What a CYTH domain asks of a small binder

The target is a CYTH domain-containing protein from Bilateria, and the sequence shown may be one domain of it. CYTH domains are best known for enzymes that act on triphosphate compounds.

Target sequence: MSKTVEIKARIPNIQLFMEKAKLIADKPVVVLHQTDTYFQVPNGRLKLRQIQDQKTELIFYDRPDTEGPKLSNSKDFQTSQEGEGLKKVLTSSLGIIGEVSKERHLLMCGQTRIHVDNVKGLGYFMELEVVLNEGETLEYGEKVANDLMEKLGTSKEDLISGCDIDLLTKSK

The site combines three surfaces. A helix offers Leu86, Lys88, Val89, Leu90, Ser92, Ser93 and Leu94. Neighboring strands offer Leu46, Leu58, Phe60, Lys75, Asp76, Phe77 and Gln78. Loops add Gln40, Val41, Pro42, Ser80 and Gln81. It is a largely greasy surface with two lysines and several polar groups.

The binder is a 69-residue miniprotein with two helices and two strands.

Starting binder sequence: RAMTRADMRQAIREKFARLFAEHPDDPDGSIEGSVEFRFPGGRTEALPFEALNLESLRTLYEILDLAFA

Co-folded model of the target and the binder:
Amino acid sequence: MSKTVEIKARIPNIQLFMEKAKLIADKPVVVLHQTDTYFQVPNGRLKLRQIQDQKTELIFYDRPDTEGPKLSNSKDFQTSQEGEGLKKVLTSSLGIIGEVSKERHLLMCGQTRIHVDNVKGLGYFMELEVVLNEGETLEYGEKVANDLMEKLGTSKEDLISGCDIDLLTKSK
Amino acid sequence: RAMTRADMRQAIREKFARLFAEHPDDPDGSIEGSVEFRFPGGRTEALPFEALNLESLRTLYEILDLAFA
Repeated sequence: MSKTVEIKARIPNIQLFMEKAKLIADKPVVVLHQTDTYFQVPNGRLKLRQIQDQKTELIFYDRPDTEGPKLSNSKDFQTSQEGEGLKKVLTSSLGIIGEVSKERHLLMCGQTRIHVDNVKGLGYFMELEVVLNEGETLEYGEKVANDLMEKLGTSKEDLISGCDIDLLTKSK
Repeated sequence: RAMTRADMRQAIREKFARLFAEHPDDPDGSIEGSVEFRFPGGRTEALPFEALNLESLRTLYEILDLAFA
């Protein structure tokens, strides 16, 4: 299982946020076009992530529905290039909650992934994912995340607890 | 009688245990064939695969085991 400390927030001013993110990033921006298909399972969340020109990933994760920095436990399986066979089996067997398509701008700052997402049907969101190394605590990851929120100008009022599929199903 | 979550987990474990017994101790080894999934209501589906290494198959099993915990 991989462990990250994560936050999600709305972005009131996308241009300003991107300017600040680029100032603190230590690598060039990577643009990803991805679709996540969410399956019905009795425990956690199970999704198939398809990124244009990349391998398909099956991702299991479990995290609380709280606002602010939170521990996420995840495990992923990469399939050979297309993943359509796996998608077909899981769709027929489990059923689909729905799909989320987005354009993701990925920036790196040390151990933290900064996501600036344009989510189809929802608009702009940011996510921080502080990847915890062995021995690093939740409290340490929270400190890293909170420091970055301050540098990026993210206010507590913009924090959200849900994932994209939850937000998308509620907005309809 | 409908299968419970525990019955589903056991069926998945038994299927993968047979696959791993045929290819012991070679995480870079590959196999061909299919993995059958049995779900509530008696539904079954099979994932065909041409060549996946055993570590990839173990990872897939662990993900499914977690999702049905």

Every structure and every outcome here is computed; no binding has been measured. Each design below is built from the best design so far and judged against it.

1. Problem: Two binder positions gain larger hydrophobic side chains, A46W on strand 2 and T59L on helix 2. Does more grease help on a greasy site? Solution: The design is a poorer predicted binder than the start, which stays the best design so far. In the start, Ala46 only grazes the target's Val89, while Thr59 rests against its Phe77. With both substitutions, the model finds no placement it trusts. Perhaps the large Trp46 does not fit where a small alanine sat, but the pair cannot be separated.

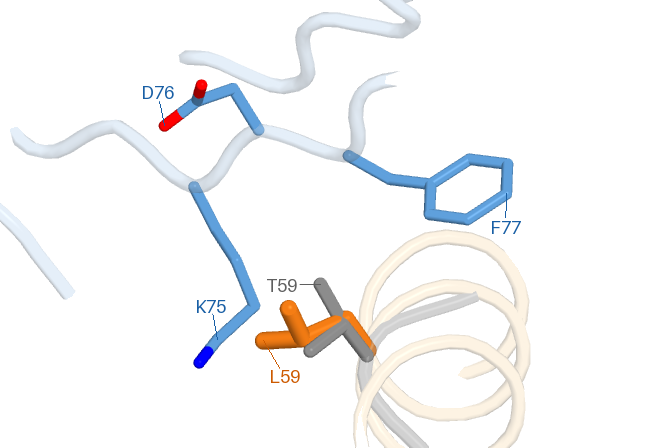
Close-up of T59L near target residues Lys75, Asp76 and Phe77, with the old side chain gray, the new one orange and the target blue. Each close-up shows one of several predicted models, with close polar atoms joined by dashes; some don't hold up in repeat predictions, and the text doesn't count them.

2. Problem: F37I, on strand 1, trades an aromatic ring for a branched aliphatic chain, and T59H puts an imidazole on helix 2. Can the interface absorb both? Solution: Predicted affinity falls, and the start is kept. Phe37 had been packing on the target's Val89, and Thr59 on its Phe77. Neither new side chain is placed reliably. Isoleucine offers less surface than phenylalanine, which may cost contact with Val89, though the share owed to each substitution is unknown.

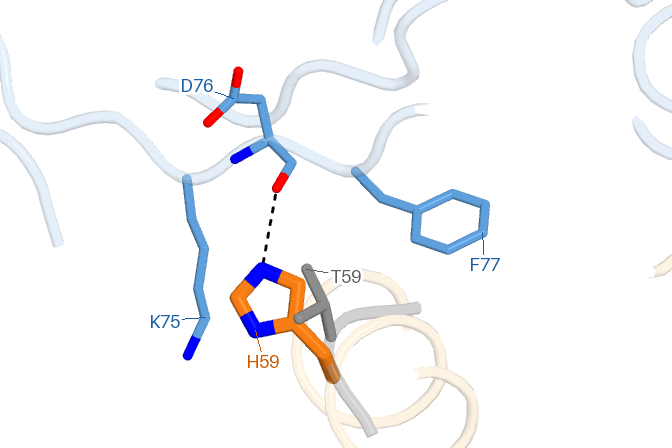
Close-up of T59H with target residues Lys75, Asp76 and Phe77.

3. Problem: F20L, on helix 1, swaps an aromatic side chain for a smaller aliphatic one. What can a single change of this kind do? Solution: This design is predicted to bind more tightly than the start, and it becomes the best design so far, carrying Leu20 forward. Residue 20 has no lasting contact with the target before or after. The differences lie elsewhere: the Arg5 side chain now hydrogen-bonds to the backbone of the target's Ser92 and Ser93, and Leu52 packs against its Phe77. Direct contacts at residue 20 do not explain the gain; an indirect effect through the binder's own fold is possible.

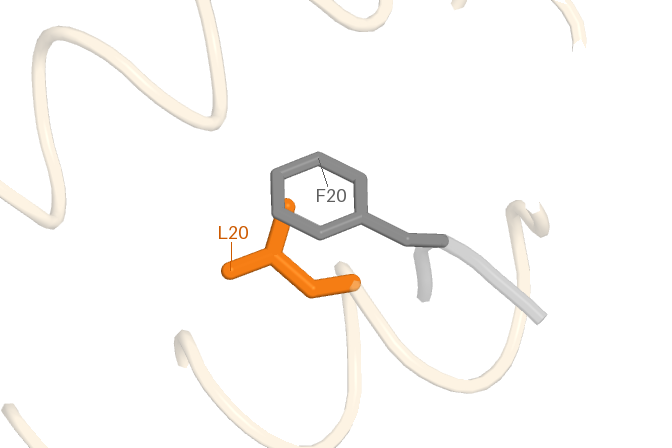
Close-up of F20L, with no target residue near enough to be drawn.

4. Problem: F37V shortens a strand 1 side chain, R43I removes a positive charge from strand 2, and E62Y replaces an acid on helix 2 with an aromatic. What happens when all three change together? Solution: The design is much less likely to bind, by the model, and the best design so far is unchanged. Before, Phe37 packed on the target's Val89, the Arg43 side chain hydrogen-bonded to the backbone of Ser92, and Glu62 formed a salt bridge with Lys75. None of the replacements settles into a dependable position. Tyrosine has no negative charge to pair with Lys75, a likely part of the loss, but three substitutions share the blame.

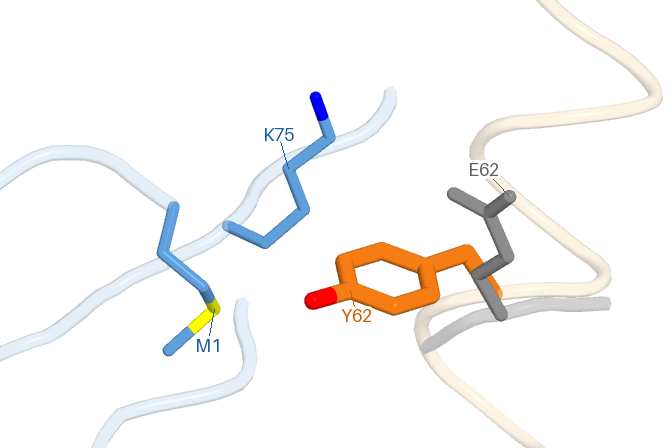
Close-up of E62Y with target residues Met1 and Lys75.

5. Problem: L47M on strand 2 and L60F on helix 2 each exchange one hydrophobic side chain for another. Is hydrophobic character enough, or does shape matter? Solution: The pair is computed to be unfavorable, so the best design so far holds. Leu47 had packed against the target's Gly85 and Leu86, and Leu60 against Phe77. The variant's pose is too uncertain to show what replaced those contacts. Since both new residues are still hydrophobic, a mismatch of shape is a reasonable guess, for one position or both.

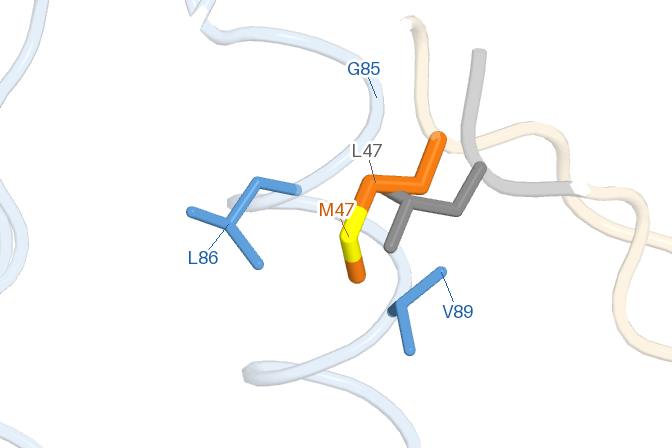
Close-up of L47M with target residues Gly85, Leu86 and Val89.

6. Problem: S56F on helix 2 and A69Y at the chain's end both introduce aromatic rings. Do they find partners? Solution: The design is a poorer predicted binder than the best design so far, which is retained. Ser56 was already lying against the target's Phe77, and Ala69 made only slight contact with Pro42 and Asn43. The model gives no reliable position for either ring. Crowding is plausible, because both new side chains are far bulkier than the old, but neither was tried alone.

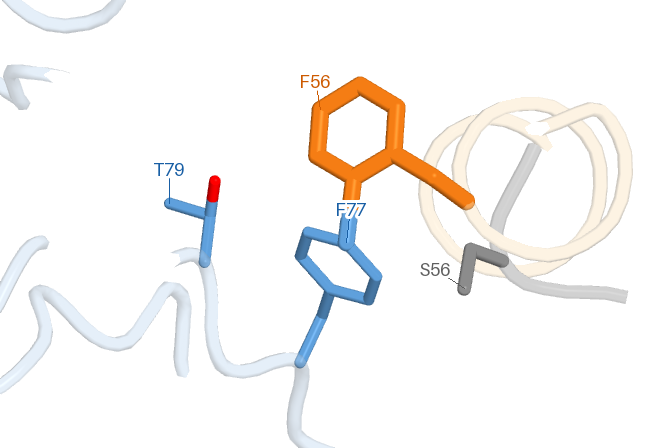
Close-up of S56F with target residues Phe77 and Thr79.

7. Problem: T44R and A46P both fall on strand 2, one adding a positive charge and the other a rigid proline. How does the strand cope? Solution: Predicted affinity rises by a large margin, and Arg44 and Pro46 join Leu20 in the new best design so far. Neither new residue has a steady contact with the target, and Ala46 had only brushed Gly85 and Val89. Around them, Leu47 now packs on Val89, Ile63 on Phe60 and Leu66 on Lys75. In exchange, Arg5 loses its bond to the backbone of Ser93, Arg9 leaves Pro42 and Ile63 leaves Asp76. The gain may come from this shift in the pose, but the contacts cannot say which substitution drives it.

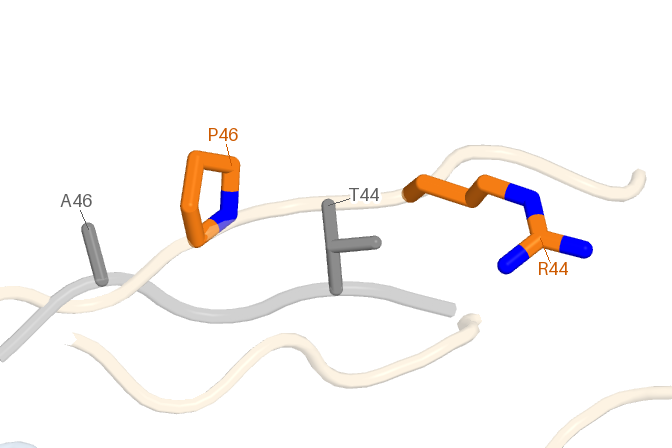
Close-up of T44R and A46P, with the old binder laid onto the new pose and no target residue near enough to be drawn.

8. Problem: E50N on strand 2 removes a charge, E62D on helix 2 keeps the charge on a shorter arm, and I63P places a proline within helix 2. Can the interface tolerate the set? Solution: It is predicted to bind far more weakly, and the best design so far stands. The Glu50 side chain had hydrogen-bonded to the target's backbone from Gly83 to Leu86, Glu62 had paired with Lys75, and Ile63 had packed on Leu58, Phe60, Lys75 and Phe77. No trustworthy pose remains. Proline commonly disrupts helices, so I63P is a natural suspect, though not a proven one.

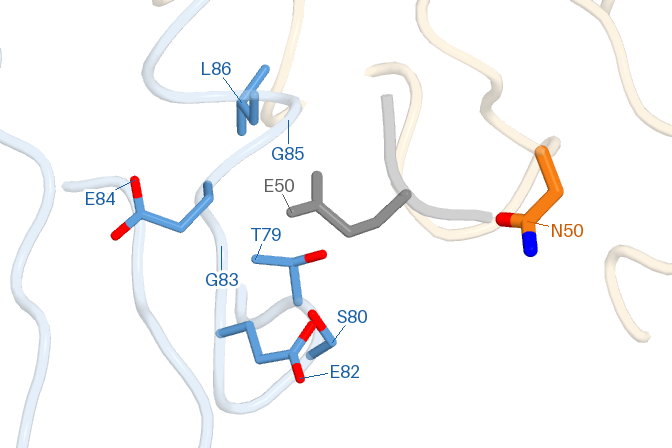
Close-up of E50N, laid onto the earlier design's pose, with target residues Thr79, Ser80, Glu82, Gly83, Glu84, Gly85 and Leu86.

9. Problem: Now E50N stands alone. How much rests on this one acid? Solution: A great deal, by the model: the design is a far poorer predicted binder, and the best design so far keeps Glu50. Asn50 only skims the target's Gln81 and Glu82, and the side-chain bonds to the backbone of residues 83 to 86 are gone. Leu47 also leaves Val89, Ile63 leaves Phe60 and Leu66 leaves Lys75. Small gains, such as Arg9 against Pro42, do not compensate. Asparagine is shorter and uncharged, which probably makes it a poor stand-in here.

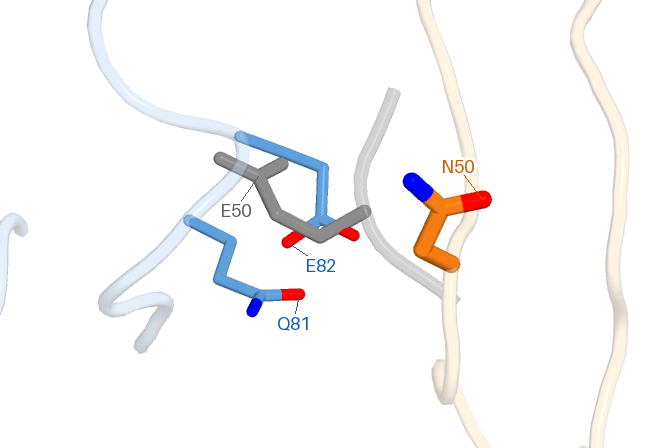
Close-up of E50N, with the old binder laid onto the new pose, and target residues Gln81 and Glu82.

10. Problem: P48S loosens a rigid spot on strand 2, and F68Y adds a hydroxyl to an aromatic ring on helix 2. Does extra polarity pay? Solution: The pair is computed to be strongly unfavorable, and the best design so far is unchanged. Phe68 had packed on the target's Val41, Pro42 and Leu94. Tyr68 keeps Leu94, adds packing and a hydrogen bond with Ser93, and gives up the other two. The backbone of Ser48 bonds to Gln81, and Arg5 and Arg9 gain contacts at Ser93, yet Leu47 no longer packs on Val89. That lost hydrophobic contact may matter, but the contacts alone do not account for so large a drop.

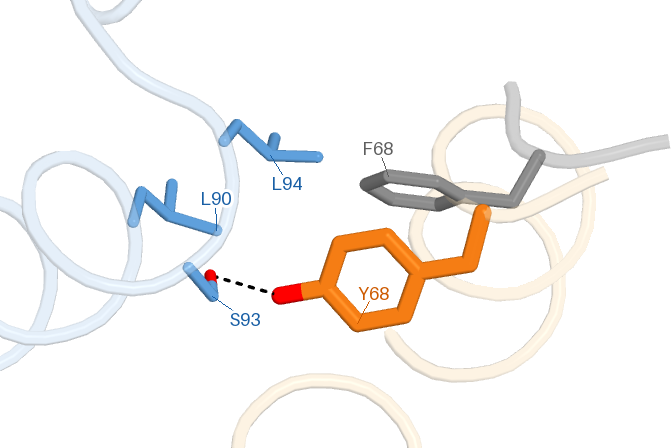
Close-up of F68Y, with the old binder laid onto the new pose, and target residues Leu90, Ser93 and Leu94.

11. Problem: I12V, on helix 1, removes a single methylene group. Can so small a trim be felt? Solution: The design is much less likely to bind, by the model, and Ile12 stays in the best design so far. Ile12 had packed against the target's Ser93; for Val12 the model offers no pose worth trusting. The shorter side chain may fill its space less well, though one contact hardly explains an effect of this size.

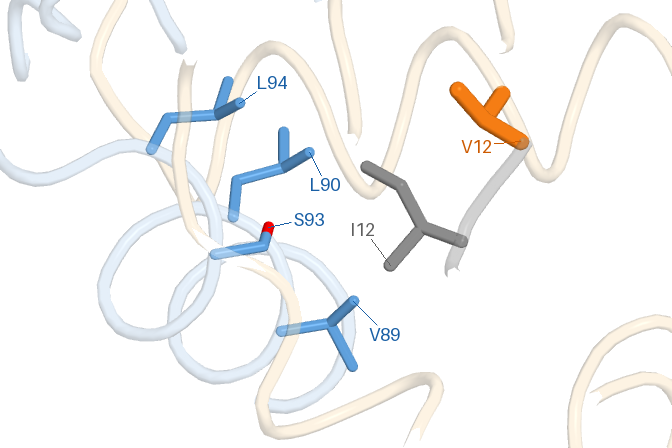
Close-up of I12V, laid onto the earlier design's pose, with target residues Val89, Leu90, Ser93 and Leu94.

12. Problem: R5Y on helix 1 exchanges a positive charge for an aromatic, and E50S on strand 2 exchanges an acid for a small alcohol. What becomes of their polar contacts? Solution: Predicted affinity falls sharply, and the best design so far is kept. The Arg5 side chain had bonded to the backbone of the target's Ser92; that of Tyr5 bonds to the backbone of Gln40 and packs on Pro42. Ser50 barely reaches Gln81, having lost Glu50's bonds to the backbone of residues 83 to 86. Phe39 and Glu45 do gain packing on Val89. Serine is probably too short to replace the acid, while the part played by R5Y stays open.

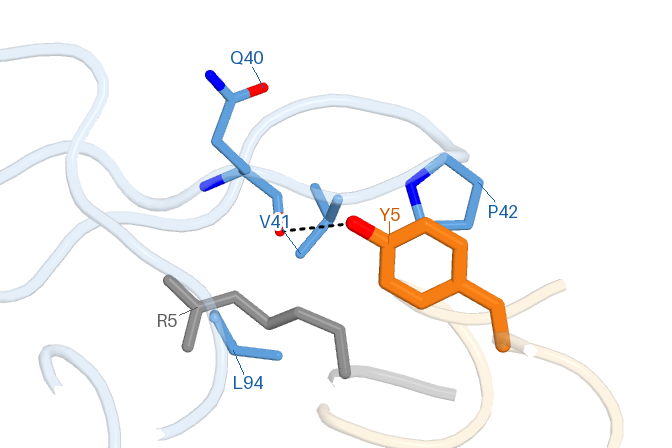
Close-up of R5Y, with the old binder laid onto the new pose, and target residues Gln40, Val41, Pro42 and Leu94.

13. Problem: L47Q and P48I exchange polarity and bulk on strand 2, while F68M replaces a ring on helix 2 with a flexible chain. Can new contacts make up for old ones? Solution: This is a far poorer predicted binder than the best design so far, which remains in place. Gln47 still packs on the target's Val89 and adds Lys88, and Arg5, Arg9 and Ile12 gain contacts too. Met68, however, keeps only Leu94, losing Val41 and Pro42. A polar glutamine against Val89 is perhaps a poor match, but the three effects cannot be untangled.

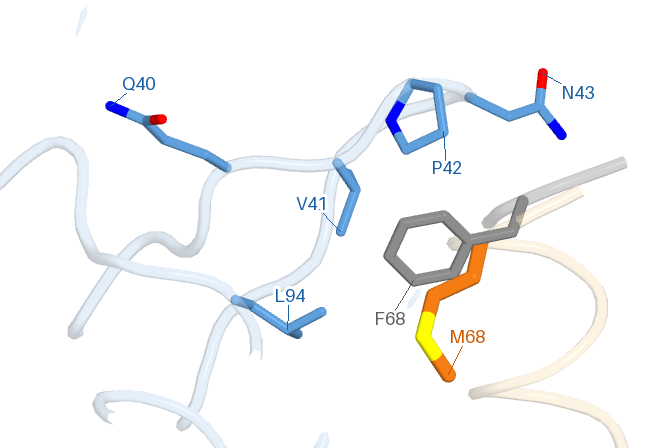
Close-up of F68M with target residues Gln40, Val41, Pro42, Asn43 and Leu94.

14. Problem: I12E puts a charge on helix 1, V35P a proline in strand 1, and A67Q a longer polar side chain on helix 2. Is there room for them? Solution: The design is predicted to bind far more weakly, so none of the three is carried forward. Ile12 had packed on the target's Ser93, Val35 had lightly touched Val89, and Ala67 had sat against Val41 and Phe60 with a backbone-to-backbone bond to Asn43. The variant has no dependable pose. Charge in place of a hydrophobic side chain at residue 12 is one likely fault among three candidates.

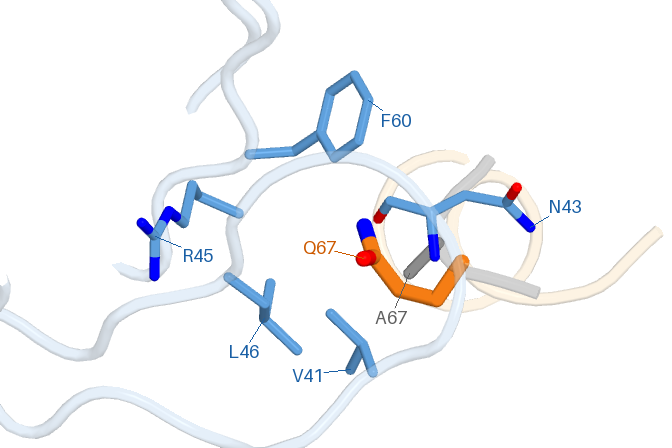
Close-up of A67Q with target residues Val41, Asn43, Arg45, Leu46 and Phe60.

15. Problem: P48S and F68Y return, this time with D7E, which lengthens an acid on helix 1. Does the company change the result? Solution: It does: the design is a better predicted binder, and Glu7, Ser48 and Tyr68 enter the new best design so far. Tyr68 packs on the target's Leu90, Ser93 and Leu94 and hydrogen-bonds to Ser93, while Ser48 just touches Gln81. D7E is all that separates this design from the earlier losing pair, yet residue 7 has no steady target contact before or after. The contacts therefore leave its influence unexplained.

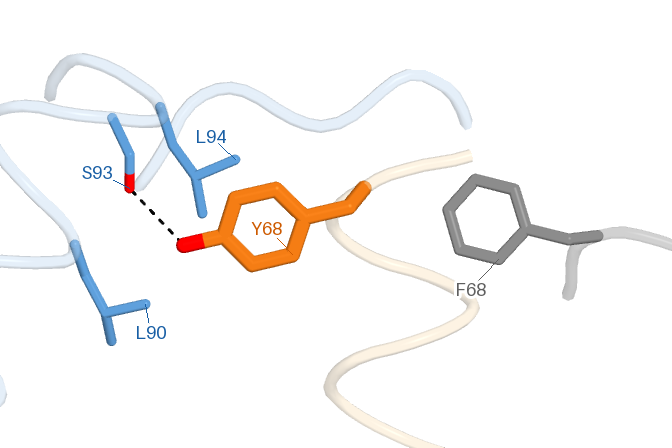
Close-up of F68Y, with the old binder laid onto the new pose, and target residues Leu90, Ser93 and Leu94.

That last design is the overall best, and its predicted affinity is far above the start's. It carries D7E, F20L, T44R, A46P, P48S and F68Y.

Final binder sequence: RAMTRAEMRQAIREKFARLLAEHPDDPDGSIEGSVEFRFPGGRREPLSFEALNLESLRTLYEILDLAYA

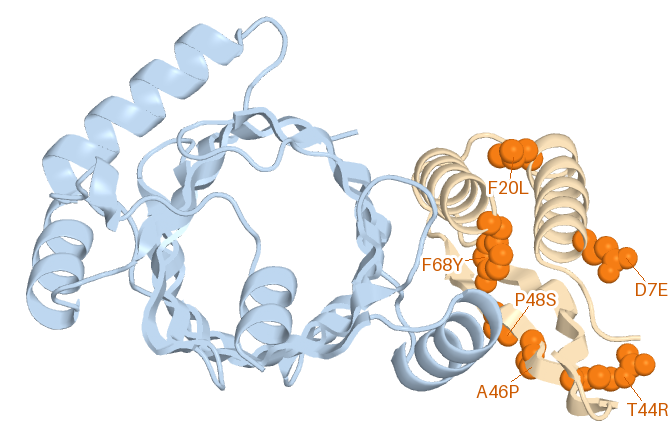
The whole final complex, with the target pale blue, the binder pale orange and the side chains that differ from the start shown as orange spheres.

What does this target want from a binder? The predictions favor hydrophobic side chains from both strands against the target's helix: Phe37 and Leu47 on Val89, with Phe39 beside Ser92 and Ser93. From helix 2, they favor Leu60 on Phe77, and Ile63 and Leu66 on Phe60. Replacements at 37, 47, 60 and 63 all sit in losing designs, but always in company, so each position's own weight is uncertain.

Acids suit the lysines: in the final model Glu62 pairs with Lys75 and Glu45 with Lys88. Glu50 has the clearest case, since E50N alone is strongly unfavorable by the model; in the final design this residue hydrogen-bonds to Ser80. Ile12 is also best left whole, as even valine is predicted to cost a great deal.

At residue 68, tyrosine can pack and hydrogen-bond at Ser93, but the predictions favor it only in the design that also has D7E. At residue 46, proline appears in a winning pair and tryptophan in a losing one. The predictions advise against shortening or neutralizing Glu50 and trimming Ile12, and, with less certainty, against a proline at 63 or added bulk at 56 and 69. They also suggest that residues far from the target, such as Leu20, deserve attention.